User: The target is a eukaryotic 2Fe-2S ferredoxin-type domain-containing protein.

Target sequence: MHGHLKKPKKGEELHVTFITKEGDQHTYEVAEGDSLLDIAQANNLDMEGACGGSCACSTCHVIVDPEFYDEIPEPSDDENDMLDLAFGLTETSRLGCQVYMDKKLDGLRVALPAMTRNLQVGDFNKN

Starting nanobody, numbered sequentially: EVQLVESGGGLVQAGGSLRLSCVASGINIKFKTLAWYRQPPGNERDWVATIVFDFIFAADSVKGRFTVSRDNAKNTLYLQMNSLEPEDTATYYCWDGQNKIWGQGTLVTVSS

In silico complex, binder last:
């Protein structure tokens, strides 16, 4: 259900903040189970999801607040392979399509790197 | 109650270096995203660099020349500017995007 958000039940709202490279912060009320990619796209934030959230690209790269990073389930091998292709990779980087809001993540902050699609032509496809 | 105070501006020759300080009060910068902006004379305010957590974003025009750091004990954000060019002449501002608070600015003049 990419780009479509669940409506949180009253009193069960979770909050996530997206931080742009320019320092702007956008906080949204979201439901448990919403992915960061879906939240960003539903709110027209500048997050690419070239593979539609299938974990087959690195365009939904986010940098996670270190205070929350260990509360997110460990990335799969597929996610790690795709993260290795991201520009500006950090120790707390994740793919936004693989991070789902959960009660432990209420108050989560993530940064949106500016360079998810500014790649050299030869970086991904050489035929 | 949140206040940001910039200092360290001045006159410097092209190719030189300068370090700006932004002292914060009313917030703890360890937990905050802070940014540097600059306003060249007669122009709009431009984004320079942002520190988010321990990651730094910087405008293309300053990458490799400017760095951002903070000293949590002094509640101070720094902008280290190297290889300065006359085009870097501007009033530099510290900005807290959560509270929407600007500092008063510090003037940097780079002479050729």
């Amino acid at each position: 259900m990419h780009g479509h958000l669940k409506k949180p039940k009253k009193g069960e709202e979770l909050h996530v903040t997206f931080i742009t490279k320019e320092g702007d912060q956008h906080t949204y009320e979201v439901a448990e189970g919403d992915s960061l990619l879906d939240i960003a796209q539903a709110n027209n934030l500048d997050m690419e999801g070239a593979c539609g959230g299938s974990c087959a690209c690195s365009t939904c790269h986010v940098i996670v607040d270190p205070e929350f990073y260990d509360e997110i389930p460990e990335p799969s091998d597929d996610e790690n392979d795709m993260l290795d292709l991201a520009f500006g990779l950090t120790e707390t980087s994740r793919l936004g399509c693989q991070v789902y809001m959960d009660k432990k993540l209420d108050g989560l902050r993530v940064a949106l790197p500016a360079m998810t699609r500014n790649l050299q032509v030869g970086d991904f496809n050489k035929n | 109650e949140v206040q940001l105070v910039e200092s360290g501006g001045g006159l410097v020759q092209a190719g030189g270096s300068l370090r700006l300080s932004c002292v914060a009060s009313g917030i703890n910068i360890k937990f905050k995203t802070l940014a540097w902006y600059r306003q060249p004379p007669g122009n709009e305010r431009d984004w320079v660099a942002t520190i988010v957590f321990d990651f730094i974003f910087a405008a293309d025009s300053v990458k490799g020349r400017f760095t951002v750091s903070r000293d949590n004990a002094k509640n101070t954000l720094y902008l280290q500017m190297n290889s300065l060019e006359p085009e870097d002449t501007a009033t530099y501002y510290c900005w807290d995007g959560q509270n929407k608070i600007w500092g008063q600015g510090t003037l940097v003049t780079v002479s050729s």

Model: All structures and binding outcomes here are computed predictions, not measurements.

User: What does K32→T + F53→W do to the nanobody?

Model: It performs about like the start in silico, so the start remains the running best. Tryptophan covers the same target patch as phenylalanine: I19, I63 through P66, R109 and V110. Threonine gives up only a glancing contact with target R109.

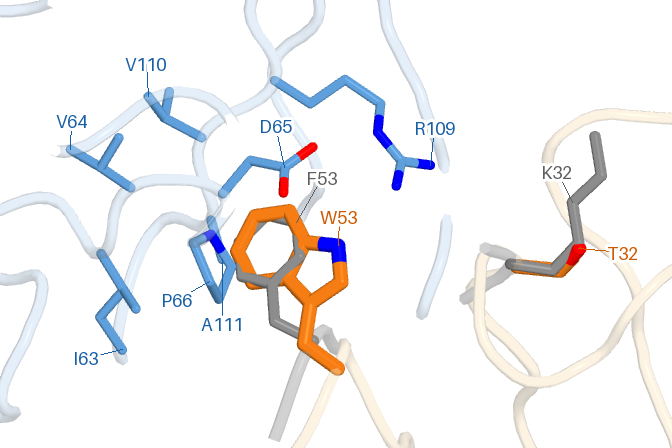
K32→T + F53→W near target I63, P66 and R109, with old side chains gray, new ones orange and target residues blue. Only one of the repeated predictions is pictured each time, with dashes for its possible hydrogen bonds; the description keeps to bonds found in a majority of the models.

User: And F53→Y + F57→L?

Model: This is expected to be a much weaker binder. The original rings cover that patch plus target K21, A111 and P113. The variant cannot be placed reliably, so neither edit can be singled out.

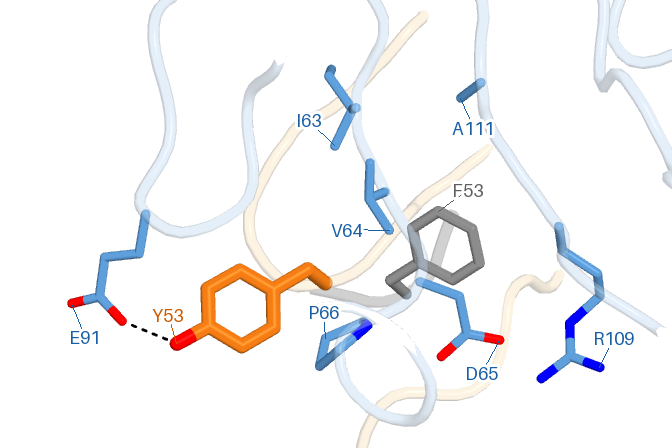
F53→Y beside target I63, P66 and R109.

User: What about T50→D + V52→Y?

Model: It underperforms badly in silico, with no dependable pose. Binder T50 had hydrogen-bonded to the target's K21 backbone, while V52 lay against target I19 and A111. A charge and a bulky ring may fit poorly so close to the target.

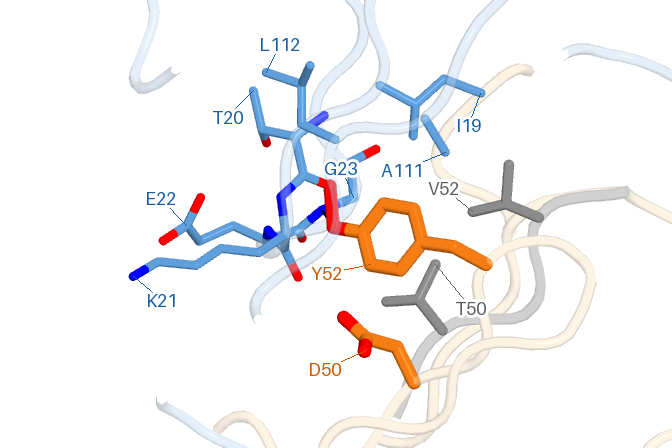
T50→D + V52→Y near target I19, K21 and A111.

User: How does F31→D + V52→L fare?

Model: Weaker binding is expected. Position 31 keeps its backbone hydrogen bond to target R109, and leucine still meets target I19 and A111. However, binder F57 loses target A111 and P113, perhaps nudged away by the larger leucine.

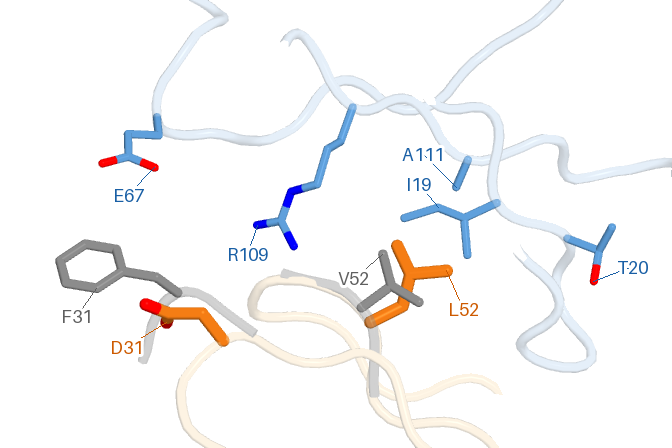
F31→D + V52→L with target I19, R109 and A111.

User: What happens with T50→L + G97→H?

Model: The pair underperforms heavily in silico. Leucine cannot make threonine's side-chain hydrogen bond, and histidine adds bulk where glycine just grazed target G23 and Q25. Either could matter, but the binding geometry is uncertain.

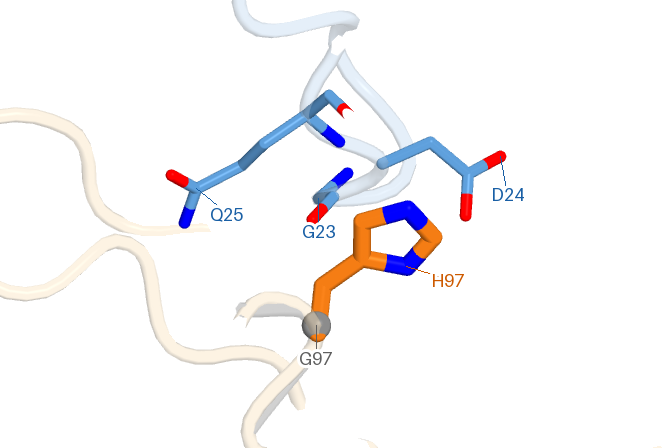
G97→H overlaid on the earlier pose, by target G23, D24 and Q25.

User: And K32→D + G97→S?

Model: This outperforms the start in silico and becomes the running best. Serine's small hydroxyl hydrogen-bonds to the target's G23 backbone and to Q25, and binder T33 now reaches G23 too. D32 makes no lasting contact, so serine is the likelier contributor, though the pairing leaves that unproven.

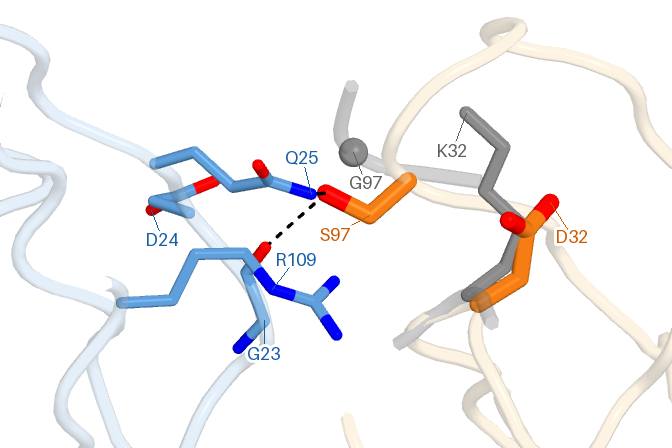
K32→D + G97→S near target G23, Q25 and R109.

User: What does T50→Y + F53→M do?

Model: It is expected to bind far more weakly than the running best. No trustworthy pose emerges. Tyrosine may crowd target K21 and E22, where threonine fitted, while flexible methionine lacks the flat face that lay on the target's I63–P66 stretch.

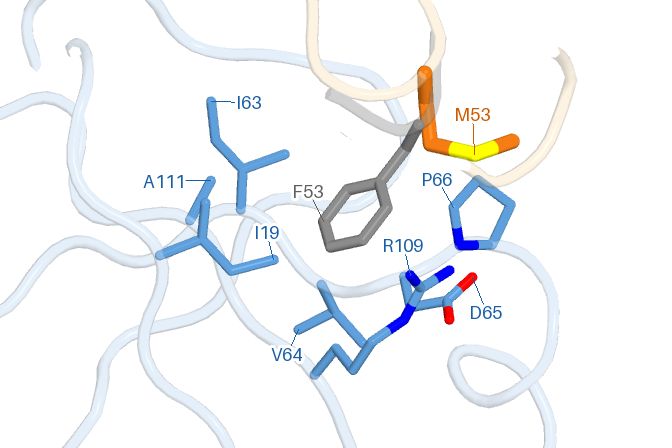
F53→M overlaid on the earlier pose, by target I63, P66 and R109.

User: How about F53→W + F55→K?

Model: In silico, it underperforms by a wide margin. The contacts explain little: W53 keeps its patch and adds target A111, which binder V52 loses, and K55 still touches target I63 and T90. Since tryptophan was tolerated earlier, suspicion falls on lysine's charge beside hydrophobic I63.

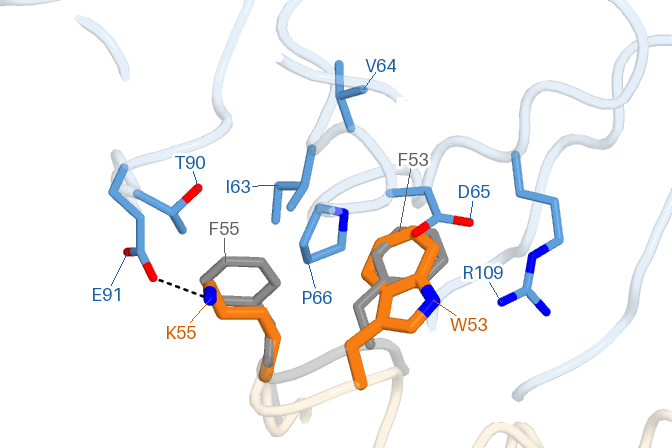
F53→W + F55→K with target I63, P66 and T90.

User: And F53→R + W95→E?

Model: A weaker binder is expected, in a different pose. Arginine leaves phenylalanine's patch and hydrogen-bonds to the target backbone at T20 and L112. Binder W95 had rested on target G23, whereas glutamate sits near target E91, where like charges may repel.

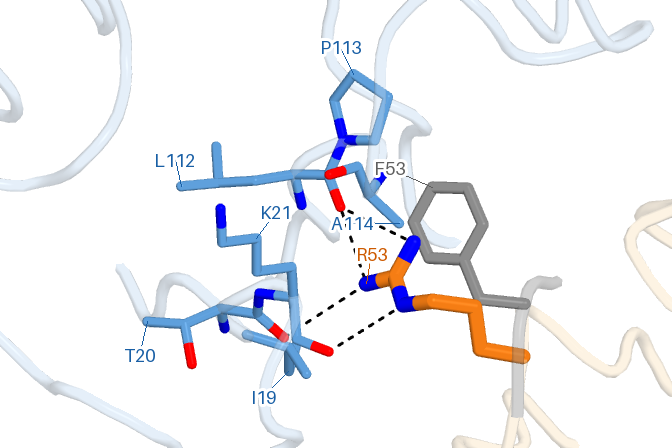
F53→R near target T20, K21 and L112, with the old binder overlaid on the new pose.

User: What comes of F31→W + T50→L?

Model: It underperforms sharply in silico and has no reliable placement. Position 31 bonds to target R109 through its backbone, which tryptophan could also do. Losing threonine's hydroxyl beside target K21 therefore seems the likelier problem.

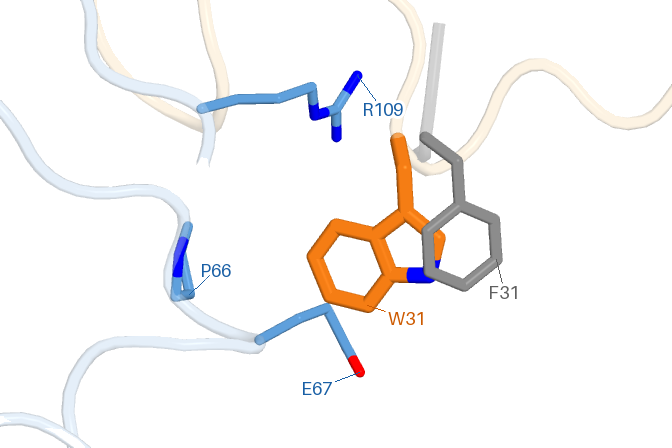
F31→W overlaid on the earlier pose, by target P66, E67 and R109.

User: And F31→L + F57→L?

Model: Much weaker binding is expected, and the pose is unresolved. Binder F57 had spanned target K21, A111 and P113. Both pairs containing F57→L fare poorly, suggesting that leucine cannot replace the ring's broad surface.

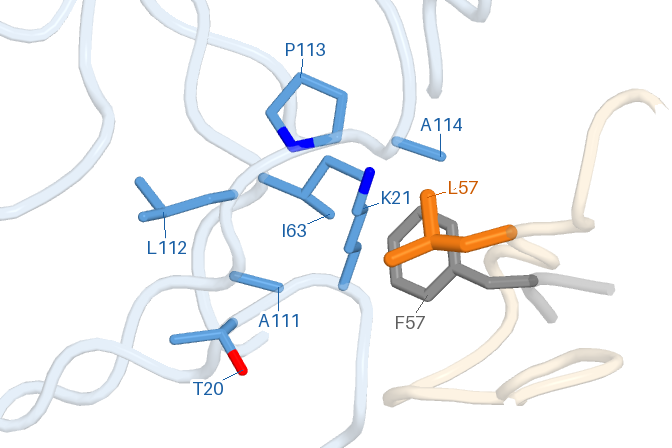
F57→L beside target K21, A111 and P113.

User: What about F55→V + Q98→D?

Model: It outperforms the running best in silico and takes its place. Glutamine simply lay against target Q25, whereas aspartate hydrogen-bonds to it and forms a salt bridge with target R109. Valine keeps target I63 but gives up T90. The new polar bonds plausibly drive the gain, although neither edit is tested alone.

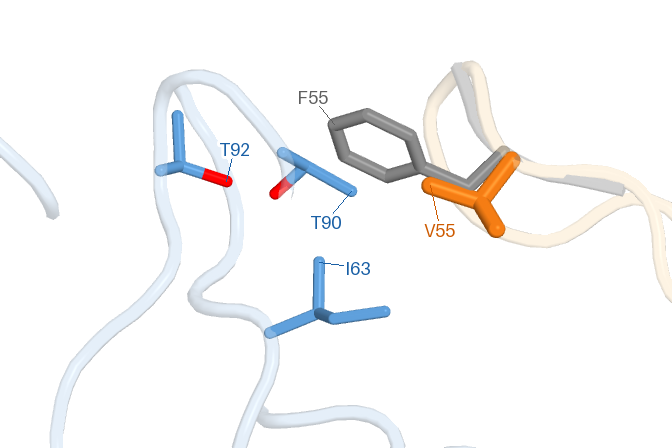
F55→V near target I63, T90 and T92.

User: How does T50→F + D98→E do?

Model: This is expected to be a far weaker binder, with no credible pose. Phenylalanine removes the hydroxyl facing target K21. Glutamate keeps the charge that paired with target R109, but the effect of its extra length cannot be separated from the other edit.

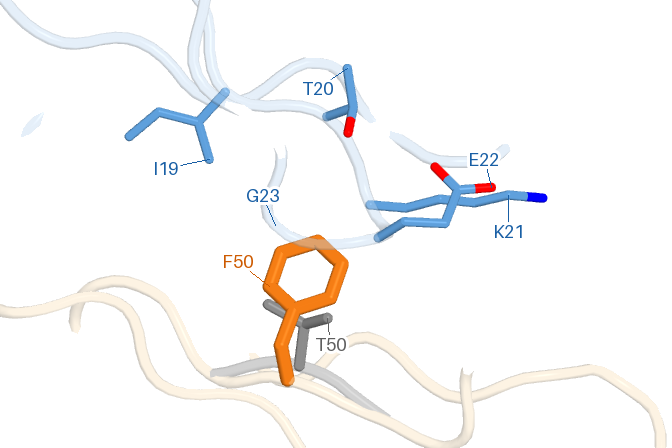
T50→F overlaid on the earlier pose, by target K21 and E22.

User: And T50→P + F57→V?

Model: The variant greatly underperforms in silico. Its placement is uncertain, but proline cannot donate a hydrogen bond to target K21, and valine probably covers less of target A111 and P113 than the ring does.

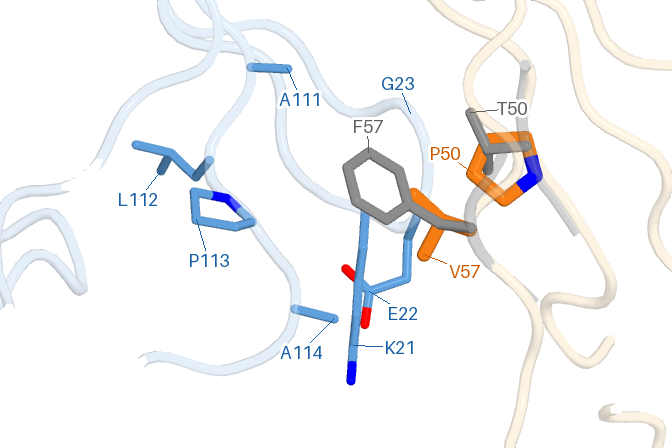
T50→P + F57→V overlaid on the earlier pose, by target K21, A111 and P113.

User: What does F31→G + T33→V change?

Model: Expected binding is about level, so the running best stays. Glycine loses contact with target E67 and the backbone bond to R109. Valine retains target I19 and G23 and adds Q25, while binder F57 picks up target I63. These gains and losses may cancel.

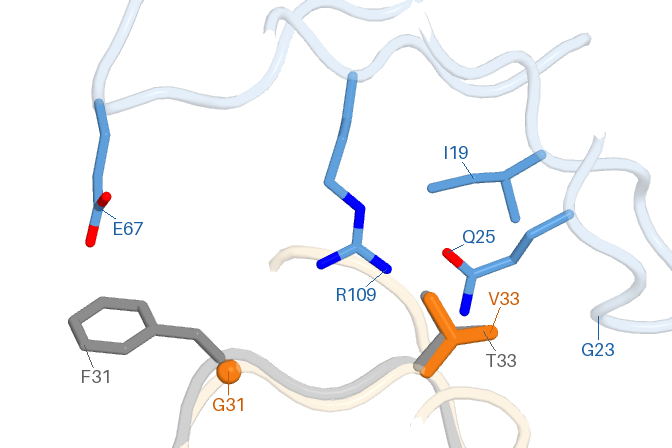
F31→G + T33→V with target I19, Q25, E67 and R109.

User: What about F53→L + S97→F?

Model: It underperforms severely in silico, without a settled pose. Leucine offers the target's I63–P66 stretch less surface, and phenylalanine cannot reproduce serine's hydrogen bonds to target G23 and Q25. Both may contribute.

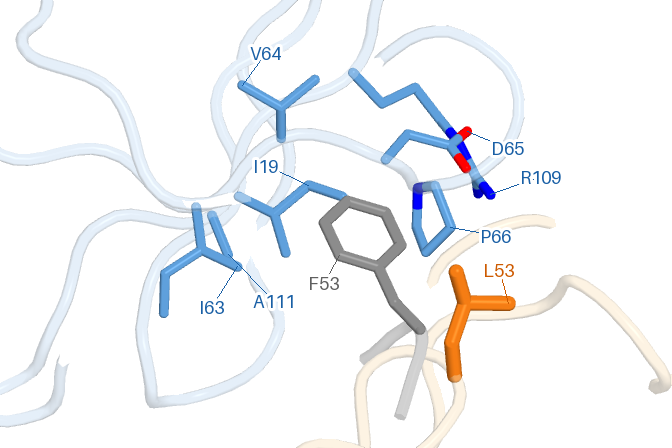
F53→L overlaid on the earlier pose, by target I19, I63 and P66.

User: And V55→L + F57→R?

Model: It is expected to be a weaker binder. Leucine touches target I63 as valine did. Arginine trades packing on target A111 and P113 for hydrogen bonds to the K21 and L112 backbones. Binder T50 gains a bond to target E22, but framework Y37 and W47 lose theirs to the target backbone, and binder T33 leaves target I19. The new bonds apparently fail to compensate.

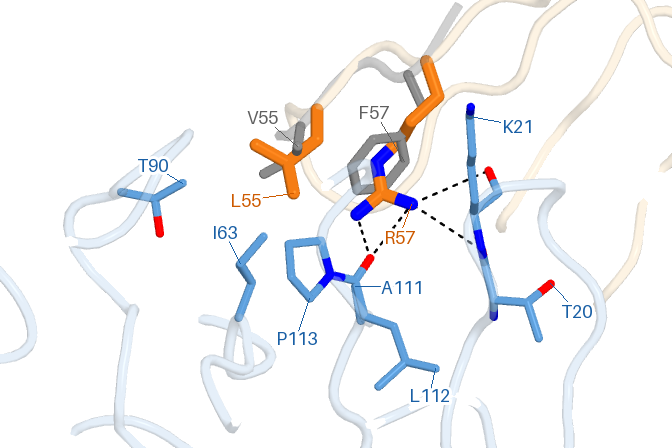
V55→L + F57→R near target K21, I63 and L112.

User: How does V52→T + F53→K fare?

Model: In silico it underperforms by a long way, and no convincing complex forms. Both original side chains lay against target I19 and its largely nonpolar surroundings, which probably suit a hydroxyl and a charge poorly.

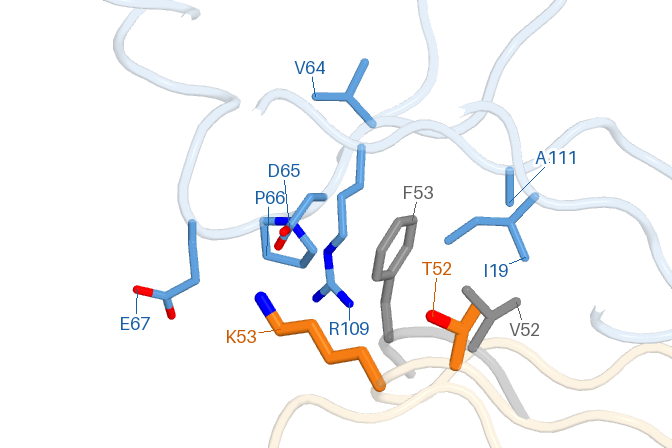
V52→T + F53→K overlaid on the earlier pose, by target I19, P66 and A111.

User: Which design is best overall, and what does this target want?

Model: The best carries K32→D + F55→V + G97→S + Q98→D. It is expected to be a much stronger binder than the start, and its interface is confidently modelled.

Final sequence: EVQLVESGGGLVQAGGSLRLSCVASGINIKFDTLAWYRQPPGNERDWVATIVFDVIFAADSVKGRFTVSRDNAKNTLYLQMNSLEPEDTATYYCWDSDNKIWGQGTLVTVSS

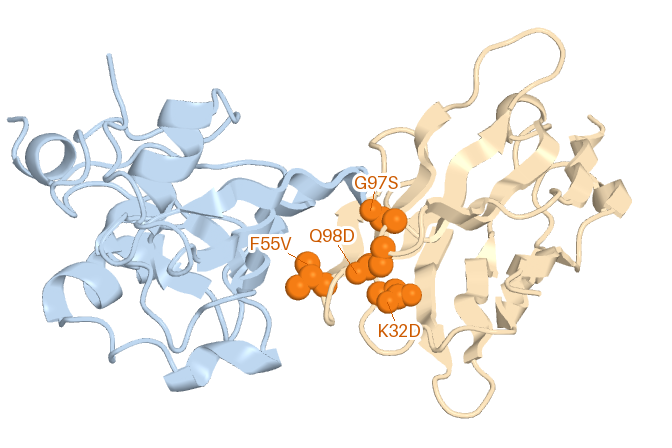
The final complex, target pale blue and binder pale orange, with side chains that differ from the start as orange spheres.

Because the edits come in pairs, preferences at single positions are inferences. The predictions favor a hydrophobic center in the binder's CDR2: compact V52 against target I19 and A111, F53 on the target's I63–P66 stretch, and F57 over target K21, A111 and P113. Tryptophan can be tolerated at 53, and a small nonpolar residue suffices at 55.

Around that center, they favor hydrogen bonds from binder Y37, W47 and T50 to the target's K21–E22 backbone. In CDR3, they favor a small hydroxyl at 97 for target G23 and Q25, and aspartate at 98 for target Q25 and R109. Binder positions 31 to 33 appear more forgiving.

They argue against replacing binder T50, since every pair that does so fares far worse, and against losing the rings at 53 or 57, adding bulk at 52 or 97, or putting positive charge at 53, 55 or 57.